# Side-chain swaps in a minibinder for a helix-turn-helix protein

The target was a bacterial helix-turn-helix protein.

Target sequence: MTPNPVSDLGGYLKEQRQQAQLSLRQLAERSGISNPYLSQIERGLKKPSAEILQSLAKGLRISAEQLYVQAGILDEVGEAEAMIDTRVAIKSDPLLTAKQRKVLLDLYSSFLDE

Starting binder sequence: SEAVERIYQLNFQDLIEDINGLYELIVELDPKGKEIHEKLISIMRKSIKEEAFDDLEEFIDSIENEKLKKILASLKDDTENDIKIELRQLQ

Modelled complex:
Amino acid sequence: MTPNPVSDLGGYLKEQRQQAQLSLRQLAERSGISNPYLSQIERGLKKPSAEILQSLAKGLRISAEQLYVQAGILDEVGEAEAMIDTRVAIKSDPLLTAKQRKVLLDLYSSFLDE
Amino acid sequence: SEAVERIYQLNFQDLIEDINGLYELIVELDPKGKEIHEKLISIMRKSIKEEAFDDLEEFIDSIENEKLKKILASLKDDTENDIKIELRQLQ
Repeated sequence: MTPNPVSDLGGYLKEQRQQAQLSLRQLAERSGISNPYLSQIERGLKKPSAEILQSLAKGLRISAEQLYVQAGILDEVGEAEAMIDTRVAIKSDPLLTAKQRKVLLDLYSSFLDE
Repeated sequence: SEAVERIYQLNFQDLIEDINGLYELIVELDPKGKEIHEKLISIMRKSIKEEAFDDLEEFIDSIENEKLKKILASLKDDTENDIKIELRQLQ
């Protein structure tokens, strides 16, 4: 039993592409990559570089940071590649002290309970 | 129509390129991988003219290796969906 963060990225890409009503060929064309390569990325058979992810994000008209997190490239610590949560981002921010993290987490949680 | 025929032609050609790109994986997963690859290509070339996935689906269903079958079935299903997207855009 092995975690598979690459398949999570591939599934995410496919979902975003289909929501944008783009065929695989259309996204590959917009991103400047080959159809087989994009197909393999979506199936979890290839792990794309950050440069390729940036091209894909532009083609999908989403932020590259969303793709970097899904691919495990951004400063995200942890085992599972669970859907990104603001609280995970706060916990992993290296510019925050522990006290600052707790204040932000408590405040954010209070808004969610609203 | 010519637009419909072109959509099928392009998407099956892309699928053929995709299958060729997976050649090493196909051979690694199944001892009959070379034969499977050749048959897949043959079926897909005929399917361009037929604009149908029936023969391809039947062949994929006959594959004994479950991991390979799942990969190929996913490729076929995705190609069908892409064609539907592009046909919808002809409106």

All structures and binding effects described here were predicted by computation, and none was measured experimentally.

## Around the target's K14, S39 and R43

The first trial applied S74->Q/D78->Q to the starting sequence, which served as the working design. In the binder's fourth helix, S74 had made a backbone hydrogen bond to target R43, and D78 had formed salt bridges with target K14 and R43. The pair was predicted to be strongly deleterious. The variant could not be placed reliably on the target, leaving its contacts unknown. Losing a negative charge between two basic residues was a plausible cause, though neither swap was tested alone.

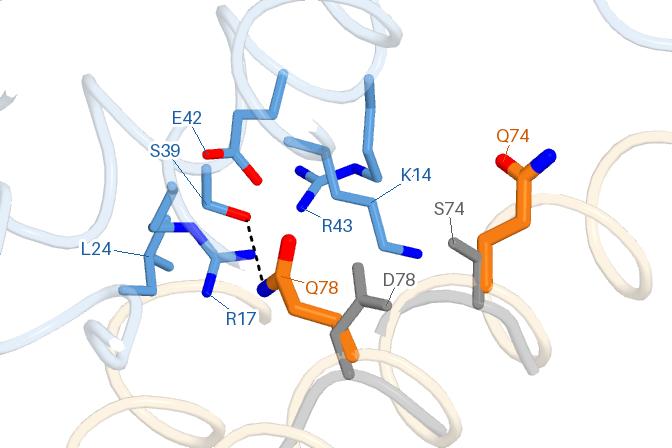
The D78->Q/S74->Q swaps, with old side chains in gray, new ones in orange, and target residues including K14, R17 and R43 in blue. Here and below, any dashes link polar atoms that lie close in one sampled model; the text follows the consensus of the predictions, so the two can differ.

Trial 2, D78->E/Q89->N, changed the same aspartate along with binder Q89, which had hydrogen-bonded to target Q26 and the backbone of target Q21. Predicted affinity decreased sharply, and no dependable binding arrangement emerged. Glutamate kept the charge, so either its extra length fitted poorly, the shorter asparagine fell short of its partners, or both.

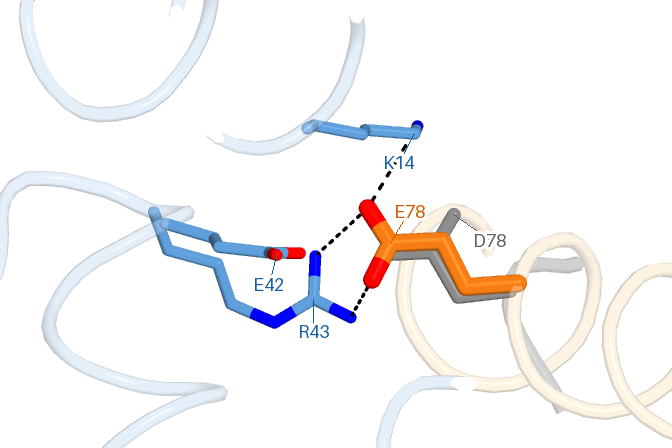
D78->E beside target K14, E42 and R43.

In trial 3, D18->L/D78->K replaced the binder's hydrogen-bond partner for target S39, in the first helix, and again the aspartate bridging target K14 and R43. The predicted effect was strongly negative. The binding geometry was uncertain, but a lysine facing two positive side chains would probably have been repelled.

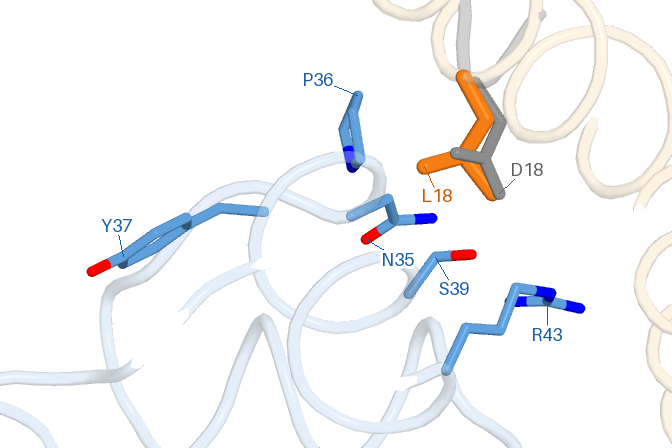
D18->L, with the variant overlaid on the earlier design's pose, near target N35, P36, S39 and R43.

Trial 4 combined L22->F/S74->E. Binder L22 had rested against target Q40, while S74 had its backbone hydrogen bond to target R43. Together the swaps were predicted to be neutral, and they were not kept. The phenylalanine lay against target R43 and L45, and the glutamate only grazed R43, suggesting a roughly even exchange of contacts.

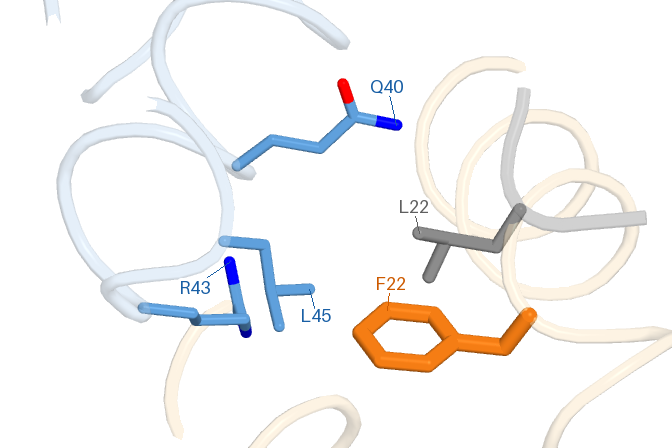
L22->F with target Q40, R43 and L45.

Trial 5, D18->T/S74->R, revisited the binder residues that had hydrogen-bonded to target S39 and R43, respectively. It was predicted to destabilize the complex, and the new contacts could not be assigned. Threonine may have been too short to reach target S39, or arginine may have brought a like charge too near target R43.

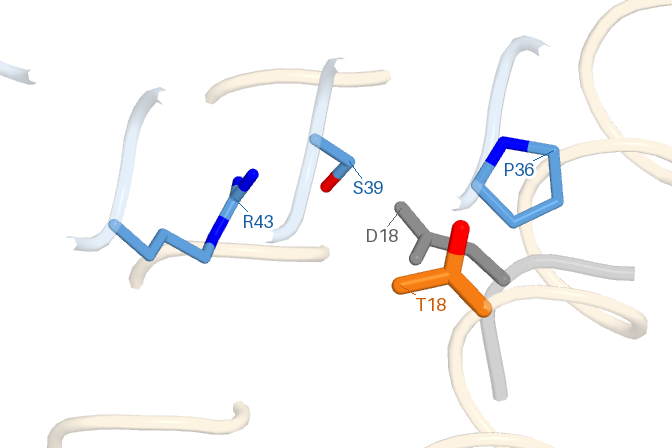
D18->T near target P36, S39 and R43.

## Along the binder's fourth helix

Trial 6 introduced E17->Y/E86->R. Binder E17 had only brushed target P36, whereas E86 had nestled against target S23, hydrogen-bonded to it and formed a salt bridge with target R25. The combination was predicted to be very harmful, and the binder's placement became unreliable. Charge reversal beside target R25 seemed the likelier cause, although the bulky tyrosine could have contributed.

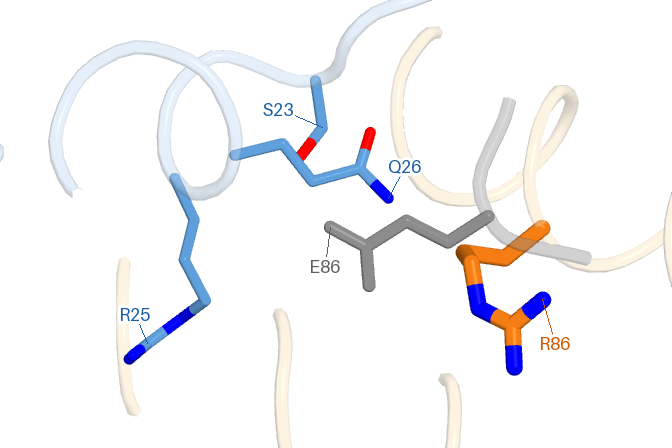
E86->R beside target S23, R25 and Q26.

In trial 7, L75->P/E86->Q altered that glutamate together with binder L75, which had leaned on target R43. Predicted affinity decreased greatly, with no trustworthy model of the complex. Proline lacks the backbone hydrogen that a helix relies on, and glutamine cannot form a salt bridge, so either swap could have been responsible.

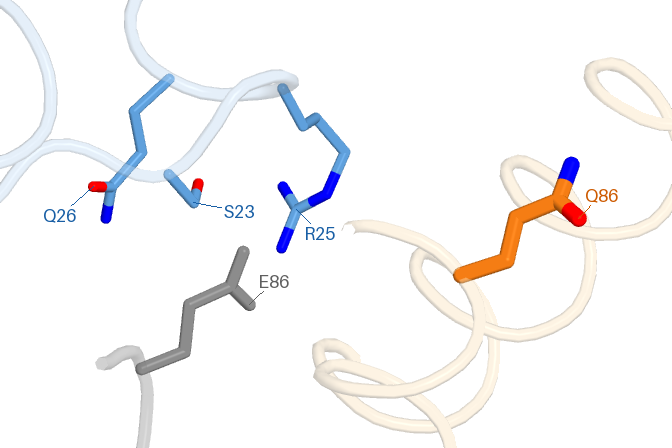
E86->Q, with the variant superimposed on the earlier design's pose, near target S23, R25 and Q26.

Trial 8 made the single swap L75->D at the binder's contact with target R43. The predicted effect was negative, and the bound arrangement was left in doubt. An acid beside an arginine can look attractive, but arginine also has a hydrocarbon stem, which the leucine probably covered better than a short, charged side chain could.

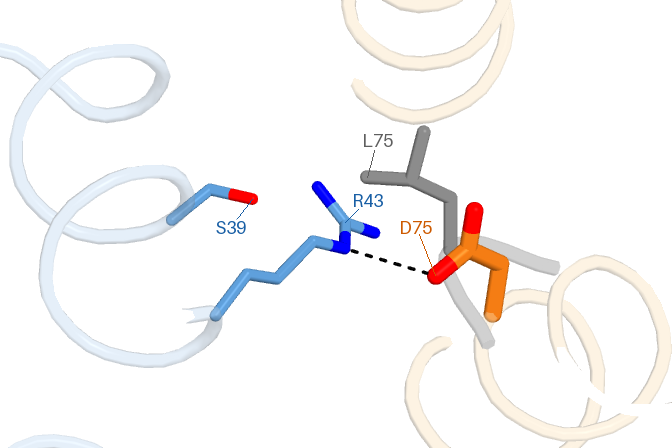
L75->D with target S39 and R43.

Trial 9, I85->S, changed a binder residue that had sat against L22 in a target loop. It was predicted to destabilize the complex severely. No reliable structure showed why, but small, polar serine presumably gave up the hydrophobic contact that isoleucine had supplied.

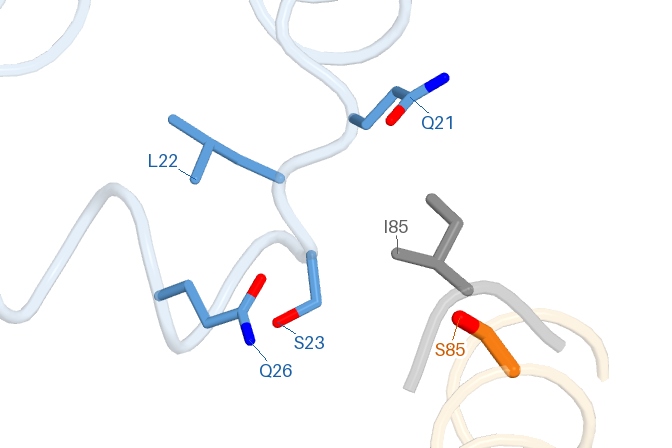
I85->S near target Q21, L22, S23 and Q26.

Trial 10 tested D82->I. This binder aspartate had formed a salt bridge with target R17, touched target S23 and L24, and hydrogen-bonded to the L24 backbone. The swap was predicted to be highly deleterious, and the binder's position could not be established. Isoleucine offers neither a charge nor a side-chain hydrogen-bond acceptor, so both polar links were probably lost.

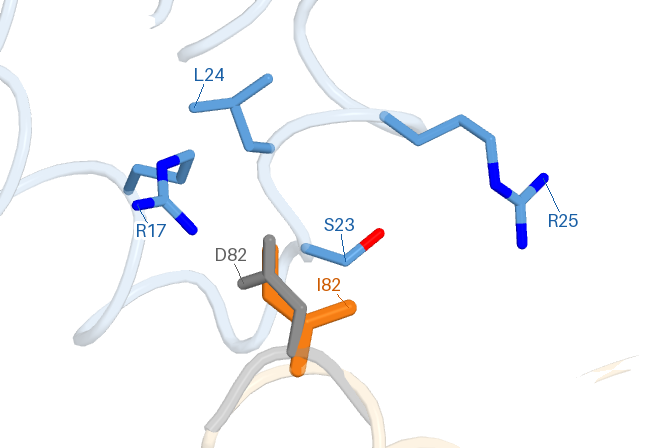
D82->I, with the variant overlaid on the earlier design's pose, among target R17, S23, L24 and R25.

Trial 11 returned to the binder leucine lying against target R43, with L75->M. This was predicted to be beneficial, and the variant became the working design. Methionine kept the contact with target R43, and binder I85 gained one with target Q21. A flexible, nonpolar chain may have followed the arginine's stem more closely than leucine, while avoiding the charge of aspartate and the helix strain of proline.

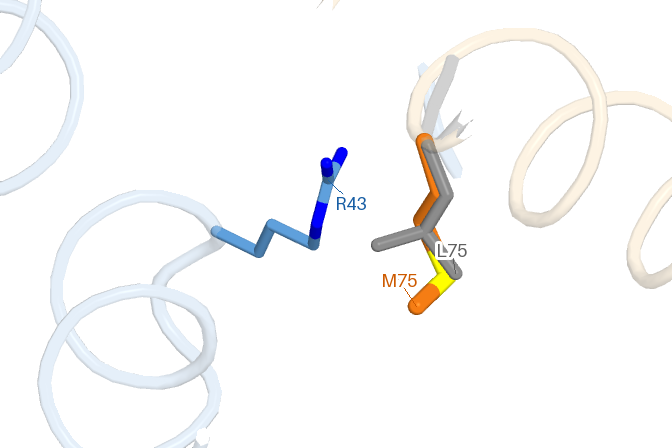
L75->M beside target R43, with the old binder superimposed on the new pose.

On that background, trial 12 made L29->M/D78->N. Binder L29 had no consistent contact with the target, and D78 had paired with target K14 and R43. The predicted effect was strongly negative, and no binding mode could be trusted. Asparagine nearly matches aspartate in shape, which pointed to the missing charge, though an effect of the methionine could not be excluded.

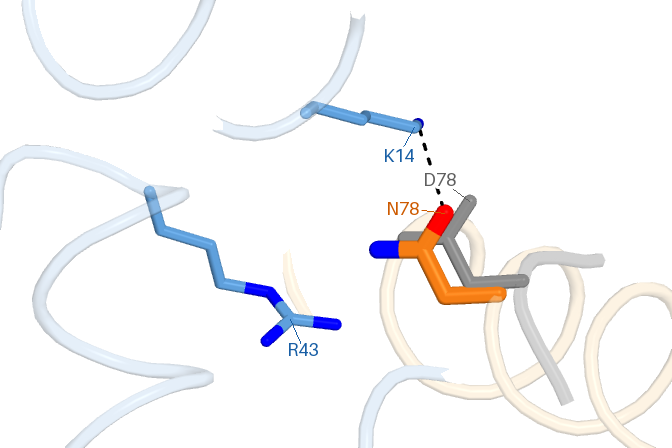
D78->N with target K14 and R43.

## The binder's first helix and the target's R25, N35 and S39

Trial 13 paired I7->V/D14->V. Binder I7 had made no lasting target contact. D14 had lain against target R25 and N35, forming a salt bridge with the first and a hydrogen bond with the second. Predicted affinity increased greatly, and both swaps entered the working design.

Binder V7 still had no regular partner, while V14 touched target R25 and N35 without the polar bonds. Elsewhere, binder E17 gained a hydrogen bond to target N35, and binder E86 gained contact with target Q26. Valine may have filled the space without the cost of stripping water from a charged group, while E17 and E86 met the target's polar needs. The two swaps were not separated, however.

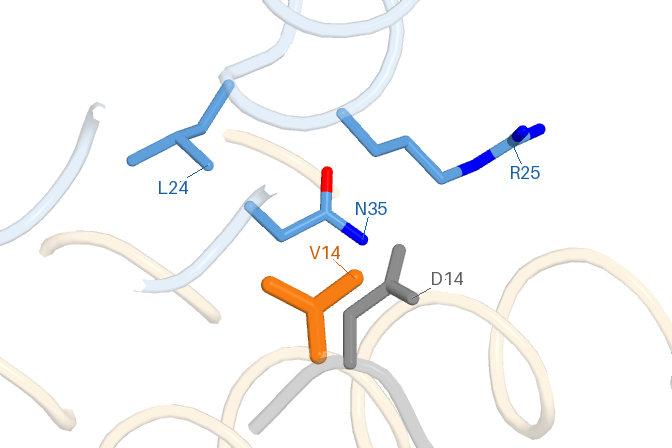
D14->V near target L24, R25 and N35.

In trial 14, N11->E changed a binder residue that had only skimmed target S23 and R25. The swap was predicted to be harmless but no help, and it was left out. Glutamate did form a salt bridge with target R25. That arginine already had binder E86 as a partner, so a second acid perhaps added little.

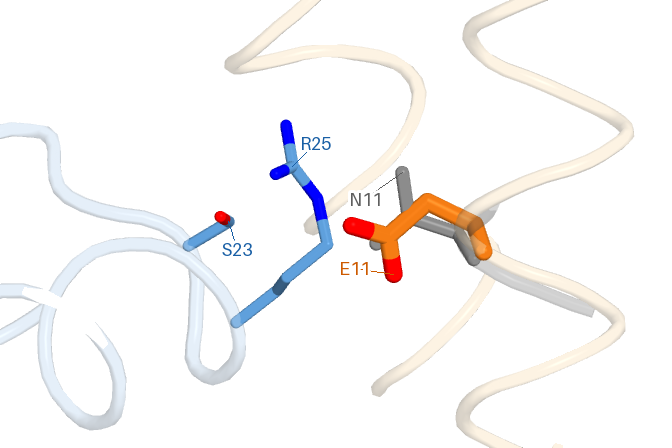
N11->E beside target S23 and R25.

Trial 15 made D18->E/M44->I. Binder D18 had hydrogen-bonded to target S39, while M44, in the binder's second helix, had no persistent target contact. The pair was predicted to stabilize the complex and was carried into the working design. E18 kept the hydrogen bond and also settled against target S39, whereas I44 gained no stable contact. The longer acid may have fitted better, though isoleucine could have acted through the binder's own fold.

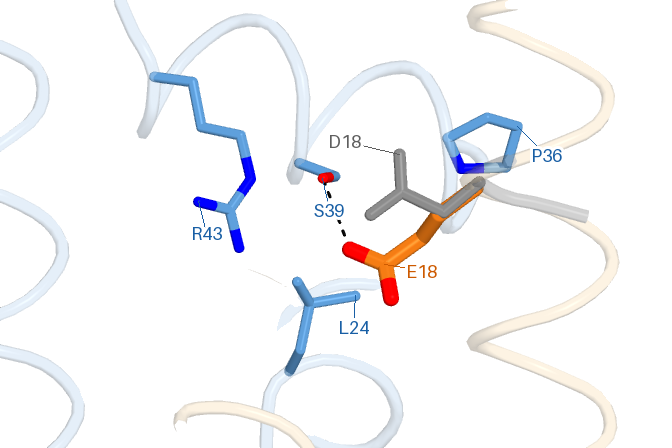
D18->E with target L24, P36, S39 and R43.

## The target's stretch from Q21 to Q26

Trial 16 tested L25->F/E86->W. Binder L25 had rested on target L45, and E86 had touched target S23 and Q26, with a hydrogen bond to S23 and a salt bridge to target R25. The swaps were predicted to be very harmful. Phenylalanine still met target L45, tryptophan retained the S23 hydrogen bond and the Q26 contact, and binder E18 gained contact with target L24. The salt bridge was gone, however, and its loss may have outweighed the rest, although the added aromatic bulk could also have mattered.

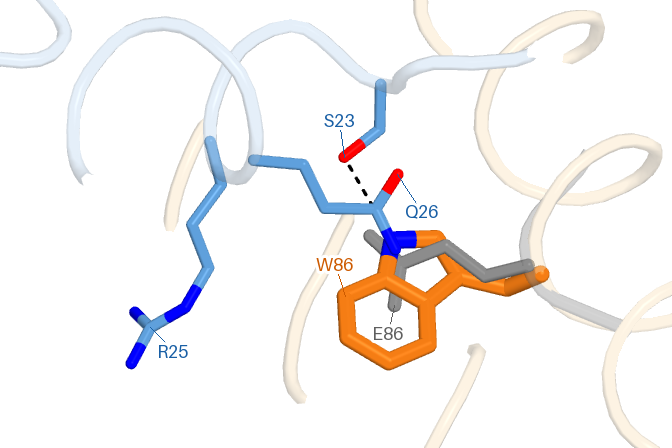
E86->W near target S23, R25 and Q26.

Trial 17, I85->L, changed the binder residue lying against target Q21 and L22. Predicted affinity was essentially unchanged, so isoleucine stayed. Leucine kept both contacts and also reached target S23. Set beside the serine result, this suggested that hydrophobic bulk mattered more here than where the side chain branched.

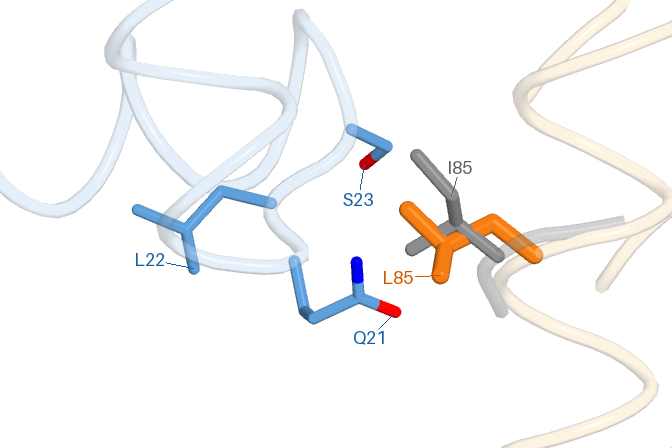
I85->L with target Q21, L22 and S23.

## The interface as a whole

The best design overall was the one from trial 15, carrying I7->V/D14->V/D18->E/M44->I/L75->M. Its predicted affinity was far higher than that of the starting sequence, and its interface was modelled with confidence.

Final binder sequence: SEAVERVYQLNFQVLIEEINGLYELIVELDPKGKEIHEKLISIIRKSIKEEAFDDLEEFIDSIENEKLKKILASMKDDTENDIKIELRQLQ

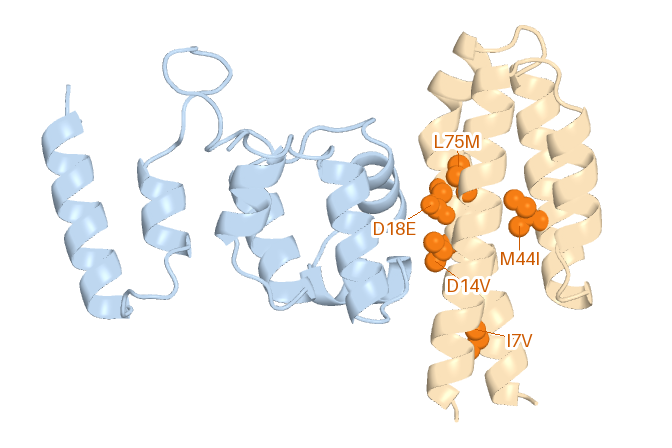
The final complex, with the target in pale blue, the binder in pale orange and the side chains that differ from the start as orange spheres.

The predictions favored a row of acids on the binder's fourth helix facing the target's basic residues: D78 for K14 and R43, D82 for R17 and the L24 backbone, and E86 for R25 and S23. Every variant that changed one of these acids was predicted to be strongly deleterious, although only D82 was changed alone. Alongside them, the predictions favored nonpolar side chains, with methionine at binder position 75 against target R43, and isoleucine or leucine at 85 against target Q21 and L22.

On the binder's first helix, the preferred combination had valine at 14 against target R25 and N35, E17 bonded to target N35, and glutamate at 18 against target S39. The swaps at 14 and 18 each came with a second change, so their individual contributions remained uncertain. Binder L10, G21, L25, S74 and Q89 completed the modelled interface.

The predictions argued against neutralizing or reversing the three acids of the fourth helix, placing short polar residues at binder positions 75 or 85 and, less certainly, putting proline in that helix. An extra salt bridge to the already paired target R25 brought no predicted gain.